User: This antibody Fv is designed against a DUF5615 family PIN-like protein from Gammaproteobacteria.

Target: MTGLRLLADENIAAPLVHVLRRANIDVIYVAEIASGITDDEVLEKARREGRLLLTEDKDFGELVFRMKRDLPGVIMLRLPIAPVEIYRSYVLSVLERYADKFSGCYTVIEQKRVRFRPLPTAGNGEL

Starting design: VH: EVQLVESGGGLIQPGGSLRLSCAASGLTFSVLQQSWVRQAPGKGLEWVSVIGLLGNTNYADSVKGRFTISRDNSKNTLYLQMNSLRAEDTAVYYCARESYDDVSWGQGTLVTVSS VL: DIQMTQSPSSLSASVGDRVTITCQASQDVSLLVNWYQQKPGKAPKLLIYDSNILQTGVPSRFSGSGSGTDFTFTISSLQPEDIATYYCQQLEYQPITFGQGTRLEIK

The predicted pose of the binder on its target:
């Protein structure tokens, strides 16, 4: 059974994390981790556990590219500012439709489209 | 209104197999997950299994490896395949369907595992 | 696994009484606690979801509160039709777990 496993950074709204968990999606939420954990420790946990990073912070997403880390993938939410009730069903439908396409990609979920860009391969980071 | 109807329960010997079905009818929107929950006679509710929006599944330890949850979205039906049944599996089995702001339950189907 | 410890296991009260039932989770489950009413021979009925949100059509005498590990379910003025067993359920983590139930009776 292919399971989507996520690490949501602290910029993701808590109500969205709860909806994802109610949909039986395995999500670790950074805001629930004890204080003192660094961004590097969060990224290492995502890599080691095979978790896709879920974020709304474009600077954090770009930082992942610059670090040349071997991450399973990144999902960036670029949606209008709104209560979670407005966009939660769209986000869940995108996750359902494209569940097999997120791995290895930097994915941007926008109001009207989903864009996929390949991440650098692990071989590049190894050398 | 969503209505859930379970079927497939009955009397079975230990080691036997049964397949439960849960047919949904009425308006069905935004289903987050679908579950089987059982209740042994005179006892509390026990979660058995779940299938989530993405088709990912999980099981209670007591049934893991013996029970399989599945669904057919075209028929709006949830299934529970129960193998290697034991006396302690005797219970009323409910299906439950969770949306964003509601949990719907069927009326249950009785499974009796007895020699 | 998260244990939901429900108290009391049984309760007798008079019509008009305020009734309080508690659940304690073995670890933080945020707000993801539901409360159910189950009458004999019937399926459970959702009364309250996400700790404190009253389901549509449920009388306002029912309420819930709490977050994290300590949750409370209250009937402000007990009615004869409230005789049932009540269950809490956490939905934050799998396996999903229920409290052991509280049987409510009228004196």
């Amino acid at each position: 059974m292919t399971g989507l496993r996520l690490l949501a950074d602290e910029n993701i709204a808590a109500p969205l994390v709860h909806v994802l968990r109610r949909a039986n999606i395995d999500v670790i939420y950074v805001a629930e981790i004890a204080s003192g954990i660094t961004d590097d420790e969060v990224l290492e946990k995502a890599r080691r556990e095979g978790r896709l990073l879920l974020t709304e912070d474009k600077d954090f997403g770009e930082l992942v590219f610059r670090m040349k880390r071997d991450l399973p993938g990144v999902i960036m939410l670029r949606l209008p500012i709104a209560p979670v009730e407005i966009y939660r069903s769209y986000v869940l439908s995108v996750l359902e439709r494209y569940a097999d396409k997120f791995s290895g990609c930097y994915t941007v979920i926008e109001q009207k489209r989903v864009r996929f860009r390949p991440l650098p391969t692990a071989g590049n980071g190894e050398l | 209104e969503v209505q859930l109807v379970e079927s497939g329960g009955g009397l079975i010997q230990p080691g036997g197999s049964l397949r439960l079905s849960c047919a949904a009818s009425g308006l069905t929107f935004s289903v987050l997950q679908q579950s089987w929950v059982r209740q042994a006679p005179g006892k509390g509710l026990e979660w058995v299994s779940v299938i989530g929006l993405l088709g990912n599944t999980n099981y209670a330890d007591s049934v893991k490896g013996r029970f399989t949850i599945s669904r057919d979205n075209s028929k709006n039906t949830l299934y529970l395949q129960m193998n290697s049944l034991r006396a302690e599996d005797t219970a009323v089995y409910y299906c439950a369907r969770e949306s964003y702001d509601d949990v719907s339950w069927g009326q249950g189907t009785l499974v009796t595992v007895s020699s | 696994d998260i244990q939901m410890t429900q108290s009391p296991s049984s309760l007798s009260a008079s019509v008009g009484d305020r009734v309080t039932i508690t659940c304690q989770a073995s670890q933080d489950v945020s707000l993801l606690v539901n409360w159910y009413q189950q009458k004999p021979g019937k399926a459970p009925k959702l009364l309250i979801y996400d700790s404190n949100i009253l389901q549509t059509g449920v009388p306002s005498r029912f309420s819930g509160s709490g977050s994290g590990t300590d949750f409370t379910f209250t009937i402000s003025s007990l009615q004869p039709e409230d005789i049932a067993t009540y269950y809490c359920q956490q939905l934050e983590y799998q396996p999903i777990t229920f409290g052991q139930g509280t049987r409510l009776e009228i004196k």

How does it sit?

Model: It lies across a mostly helical surface. Numbering each chain sequentially, heavy E98, S99 and Y100 of CDR-H3 surround target R22. Heavy L53 and L54 of CDR-H2 cover a patch including target L4, I25, L92 and E96, while the light chain meets target H18, R21 and N24. Every structure and binding outcome here is computed, and none is measured.

User: Each round edits the template, the best design so far. Light E92 in CDR-L3 forms a salt bridge with target R21 but lies near target E32. Does E92T make binding worse or better?

Model: Better, most likely, and it becomes the template. Threonine rests against R21, and heavy N58 gains a hydrogen bond to target N24. Relieving repulsion from target E32 probably outweighs losing the salt bridge.

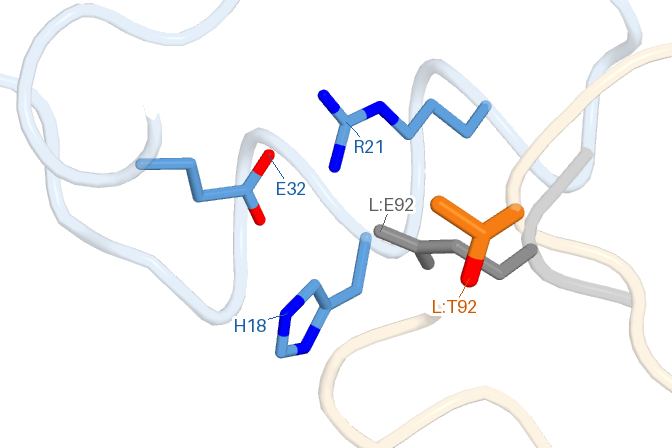
Light E92T beside target H18, R21 and E32, with the old side chain gray, the new one orange and target residues blue. Only one of the repeated predictions is pictured each time, with dashes for its possible hydrogen bonds; the text goes by what most predictions agree on, which may be fewer bonds.

User: Heavy N56 in CDR-H2 nestles against target N24, with hydrogen bonds involving both backbones. How does binding shift with N56F?

Model: It is predicted to shift sharply downward, so the template stays. No reliable pose emerges. A bulky ring without polar groups probably fits this hydrogen-bonding site poorly.

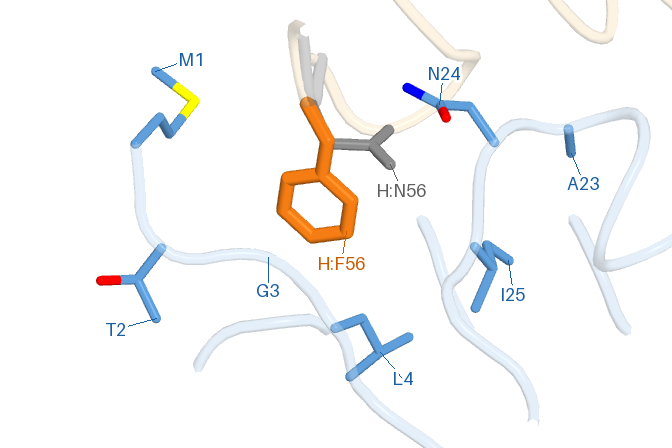
Heavy N56F with target G3, L4, N24 and I25.

User: Light D50 in CDR-L2 has a salt bridge to target R22. Is D50E a downgrade?

Model: No, a predicted upgrade, and it is kept. The bridge persists, and light L32 gains contact with R22 as heavy Q33 loses it. The longer side chain may let the arginine settle more comfortably.

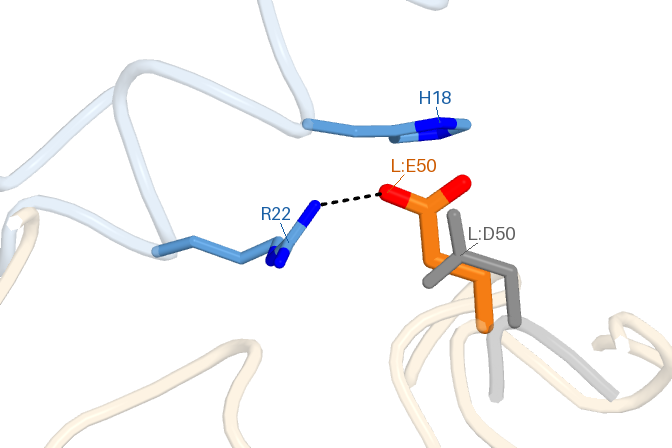
Light D50E with target H18 and R22.

User: In CDR-H1, heavy L32 lies against target R22 and A23, and heavy Q33 grazes R22 and N24. Light L91 grazes target R21. Which way does binding move with heavy L32I, heavy Q33A and light L91Y?

Model: Upward, most likely, and all three carry forward. Heavy I32 and light Y91 rest against target R22, which heavy A33 only brushes. Heavy D101 gains a salt bridge to target R88, though light L32 loses contacts. The arginine may be better enclosed, but no single edit can take credit.

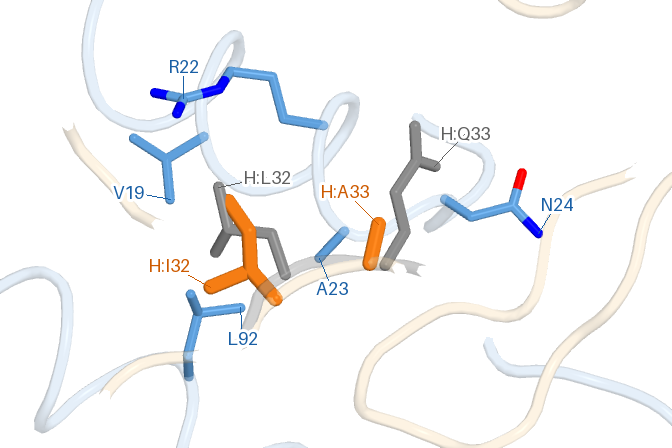
Heavy L32I and Q33A with target V19, R22, A23, N24 and L92.

User: Heavy N56 still hydrogen-bonds to target N24. Is binding worse or better with N56Q?

Model: Most likely neither, so the template keeps asparagine. Glutamine retains the bond from its own backbone to N24 and reaches target G3. A flexible amide seems acceptable where phenylalanine is not.

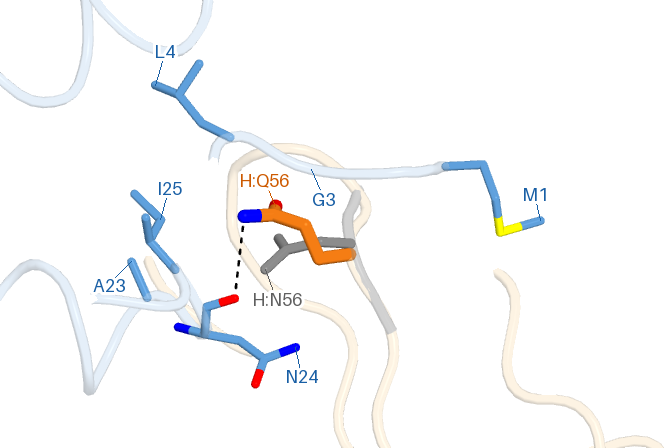
Heavy N56Q with target G3, A23, N24 and I25.

User: Light E50 now only skims target R22. How does binding shift on reverting it with E50D?

Model: Downward in the prediction, so glutamate stays. Aspartate merely brushes target H18. The result agrees with the earlier swap, though such faint contacts do not explain it.

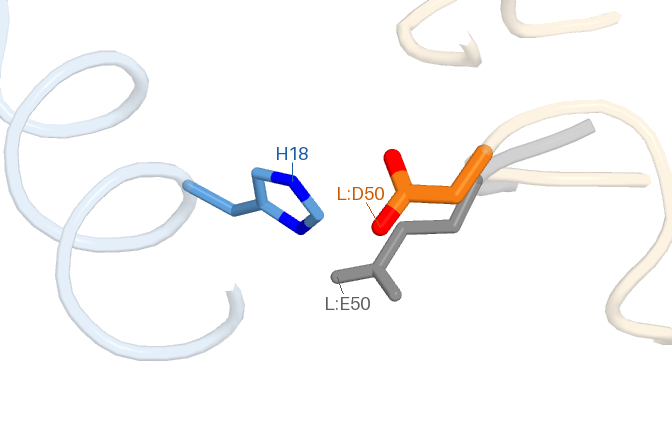
Light E50D near target H18, with the old binder overlaid on the new pose.

User: Heavy E98 forms a salt bridge with target R22. Heavy T57 grazes target N24, and light T92 grazes target R21. Are heavy T57L, heavy E98A and light T92E a downgrade?

Model: Yes, a large predicted downgrade, and they are dropped. Heavy L57 stays marginal, heavy A98 cannot form the bridge, and light E92 again pairs with target R21 close to target E32. The lost bridge and restored repulsion are both plausible causes.

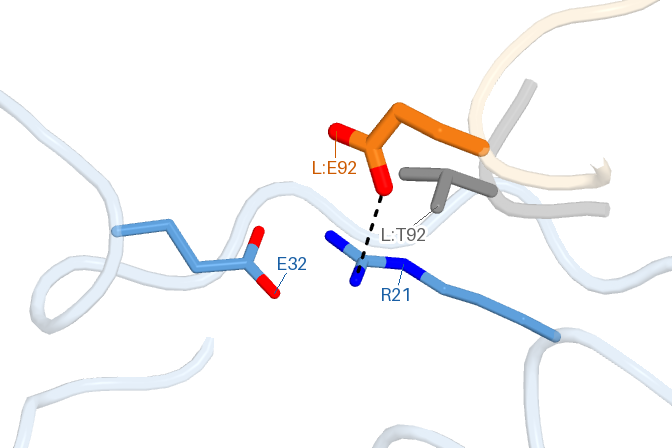
Light T92E with target R21 and E32, the old binder overlaid on the new pose.

User: Heavy Y100 lies against target V19, R88, S89 and L92, its backbone bonded to R22. Light S30 skims target H18, and light Y93 skims target R21 and E32. Where does binding go with heavy Y100M, light S30K and light Y93I?

Model: Downward, most likely, so the template stands. Methionine keeps the backbone bond but misses target L92, and heavy D101 loses its bridge to target R88. Light K30 reaches target E32, while light I93 makes no lasting contact. Poorer filling of the tyrosine's site may contribute.

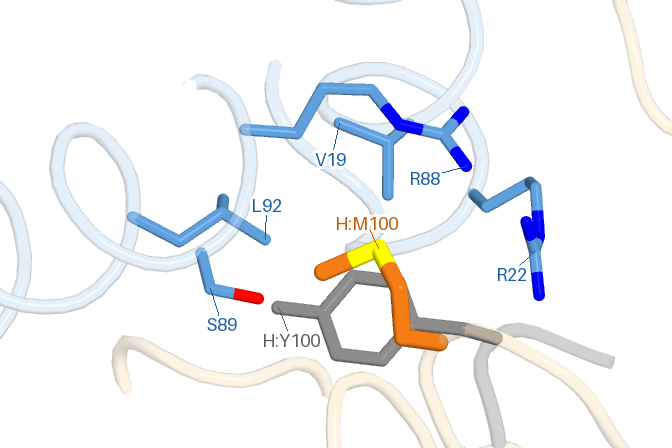
Heavy Y100M with target V19, R22, R88, S89 and L92.

User: With heavy Y100 back in that site, does Y100E alone make binding worse or better?

Model: Much worse, most likely, and it is discarded. Glutamate gains a salt bridge to target R88 and hydrogen bonds to S89, but gives up target V19, L92 and the backbone bond to R22. New polar contacts apparently cannot replace the ring's broad nonpolar surface.

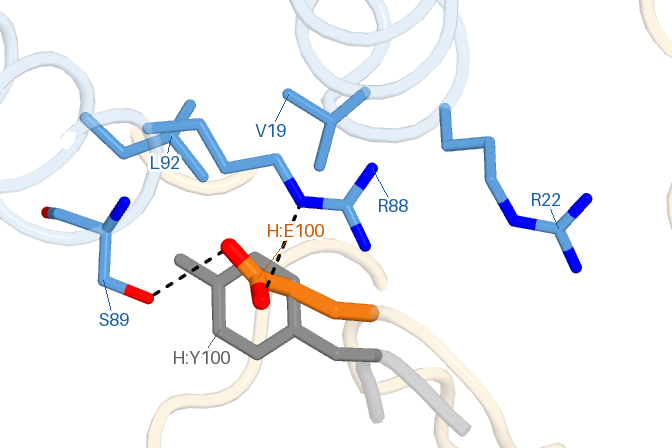
Heavy Y100E with target V19, R22, R88, S89 and L92.

User: Heavy I32 rests on target R22, heavy A33 grazes it, and light Y93 grazes target R21 and E32. How does binding shift with heavy I32L, heavy A33Q and light Y93R?

Model: Steeply downward, by prediction, so none is kept. Heavy L32 regains target A23, heavy Q33 touches the target only faintly, and light R93 finds no stable partner. The heavy D101 bridge to target R88 disappears. The reversions may undo the earlier gain, but the new arginine could also be responsible.

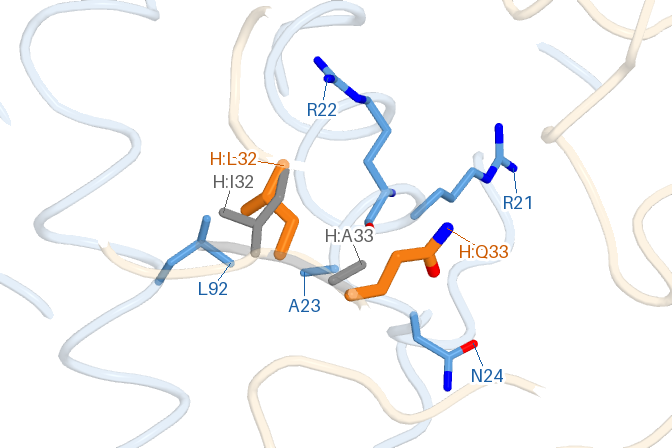
Heavy I32L and A33Q with target R21, R22, A23, N24 and L92.

User: Heavy L53 presses against target L92 and E96. Is L53V a downgrade?

Model: Yes, a predicted downgrade, so leucine remains. Valine only brushes those residues and target A23. It is also hydrophobic, but probably too short to fill the space.

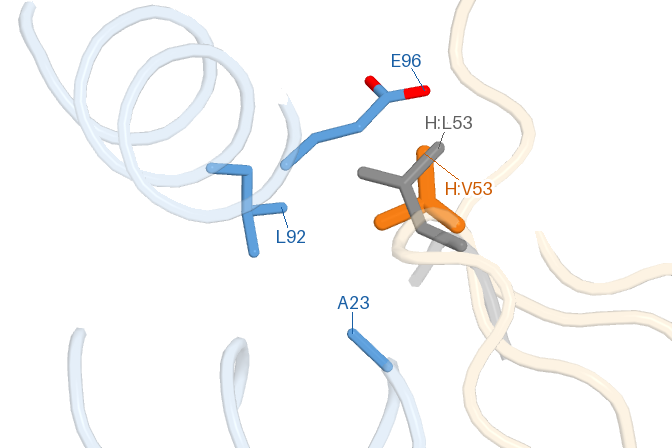
Heavy L53V with target A23, L92 and E96.

User: Heavy I32 meets target R22, heavy L53 meets target L92 and E96, and light S30 skims target H18. Which way does binding move with heavy I32N, heavy L53E and light S30M?

Model: Far downward, most likely, leaving the template unchanged. The complex cannot be modelled with confidence. Two hydrophobic contact residues turn polar, and heavy E53 might repel target E96, though the effects cannot be separated.

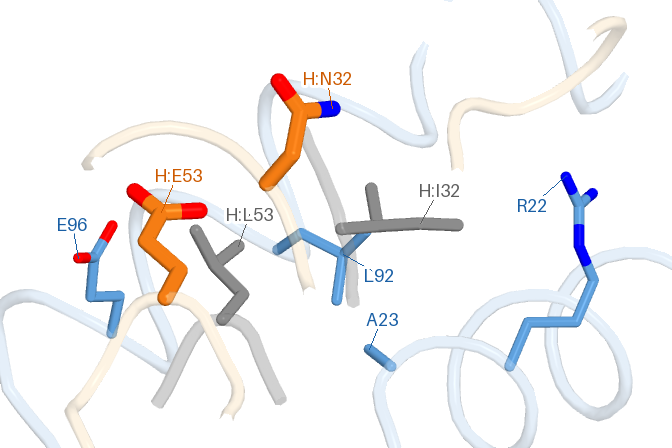
Heavy L53E and I32N overlaid on the template's pose, with target R22, A23, L92 and E96.

User: Heavy L54 sits among target L4, I25, L95 and E96. Is binding worse or better with L54K?

Model: Much worse, most likely, with no dependable pose, so leucine stays. Although target E96 offers an opposite charge, the other neighbors are hydrophobic, and burying a lysine among them is probably costly.

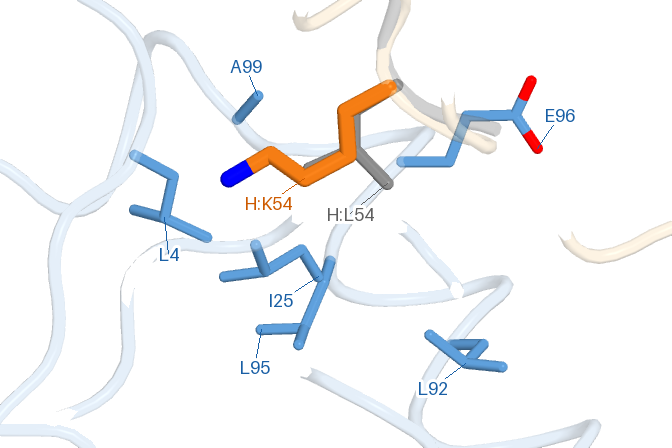
Heavy L54K overlaid on the template's pose, with target L4, I25, L92, L95 and E96.

User: Heavy L53 covers target L92 and E96, heavy Y100 spans target V19, R88, S89 and L92, and light Y91 rests on target R22. How does binding shift with heavy L53H, heavy Y100T and light Y91L?

Model: It is predicted to fall sharply, and the set is dropped. No trustworthy pose is found. Losing two aromatic rings and a leucine probably removes too much packing at once.

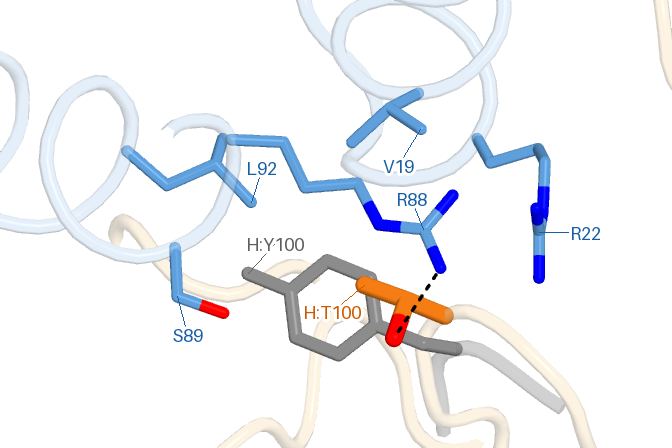
Heavy Y100T with target V19, R22, R88, S89 and L92.

User: Heavy A33 has only slight contact with target R22. Is A33E a downgrade?

Model: Yes, a large predicted one, so alanine stays. The binder's placement becomes uncertain. A nearby arginine does not guarantee a salt bridge, and glutamate may crowd this spot or repel heavy E98.

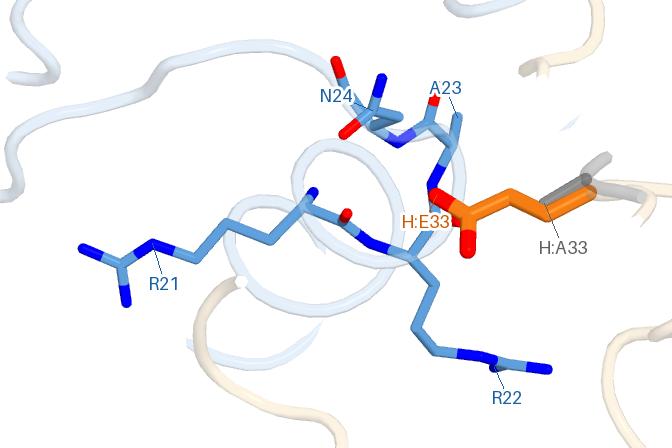
Heavy A33E overlaid on the template's pose, with target R21, R22, A23 and N24.

User: Heavy A33 grazes target R22, light Y93 grazes target R21 and E32, and light Q94 grazes target R21 and N24. Where does binding go with heavy A33G, light Y93S and light Q94K?

Model: Far downward, most likely, and the template holds. Light K94 and heavy N58 gain hydrogen bonds to target N24, while heavy G33 stays marginal, light S93 has no steady partner and heavy L54 loses target L95. These contacts hardly explain so large a drop. Glycine and serine may loosen their loops.

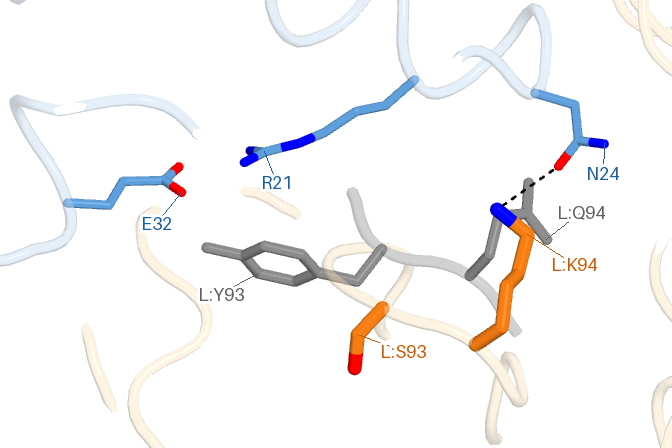
Light Q94K and Y93S with target R21, N24 and E32.

User: Light E50 skims target R22, light T92 skims target R21, and light Q94 skims target R21 and N24. Do light E50D, T92Y and Q94K make binding worse or better?

Model: Better, most likely, and this becomes the template. Light Y92 lies against target E32 and hydrogen-bonds to it, light K94 bonds to target N24, and light D50 brushes target H18. Heavy I32 also reaches target L92. Tyrosine plausibly suits the acid that glutamate would repel. Still, credit stays with the set, since E50D alone is unfavorable and Q94K also appears in a losing combination.

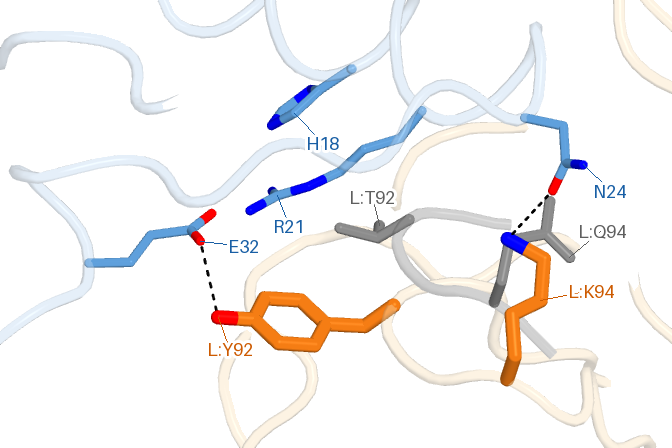
Light Q94K and T92Y with target H18, R21, N24 and E32.

User: Which design is best overall?

Model: That latest template, which has a confidently modelled interface and is predicted to bind far better than the start. It carries heavy L32I and Q33A with light L91Y, E92Y and Q94K, and light position 50 is aspartate again.

Final design: VH: EVQLVESGGGLIQPGGSLRLSCAASGLTFSVIAQSWVRQAPGKGLEWVSVIGLLGNTNYADSVKGRFTISRDNSKNTLYLQMNSLRAEDTAVYYCARESYDDVSWGQGTLVTVSS VL: DIQMTQSPSSLSASVGDRVTITCQASQDVSLLVNWYQQKPGKAPKLLIYDSNILQTGVPSRFSGSGSGTDFTFTISSLQPEDIATYYCQQYYYKPITFGQGTRLEIK

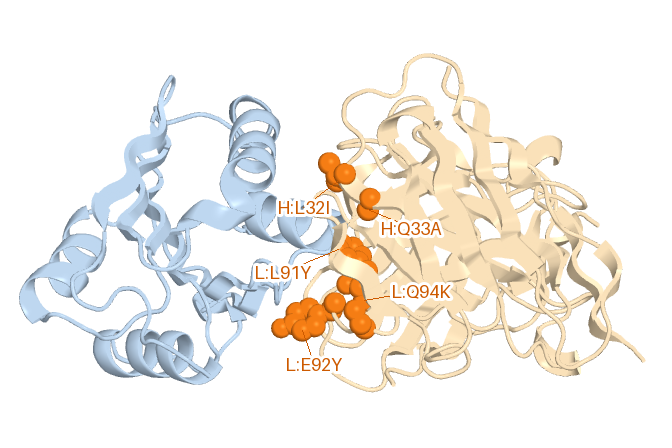
The whole final complex, with the target pale blue, the binder pale orange and side chains that differ from the start as orange spheres.

User: What does this target want from a binder?

Model: The predictions favor substantial hydrophobic side chains over its nonpolar patches: leucine at heavy 53 against target L92, leucine at heavy 54 against target L4 and I25, and tyrosine at heavy 100 across target V19, R88, S89 and L92.

Around target R22 they favor an acid at heavy 98, isoleucine at heavy 32, a small alanine at heavy 33 and tyrosine at light 91, though those preferences rest mostly on grouped edits. Target N24 suits hydrogen-bonding partners, especially an amide at heavy 56. Near target E32, light 92 does best uncharged, with tyrosine in the best design.

They disfavor charge at heavy 54 or 100, glutamate at heavy 33 or light 92, valine at heavy 53 and phenylalanine at heavy 56. Replacing light Y93 also warrants caution, as every set that does so loses. Here, a possible salt bridge is a poor predicted trade when it costs packing or brings like charges together.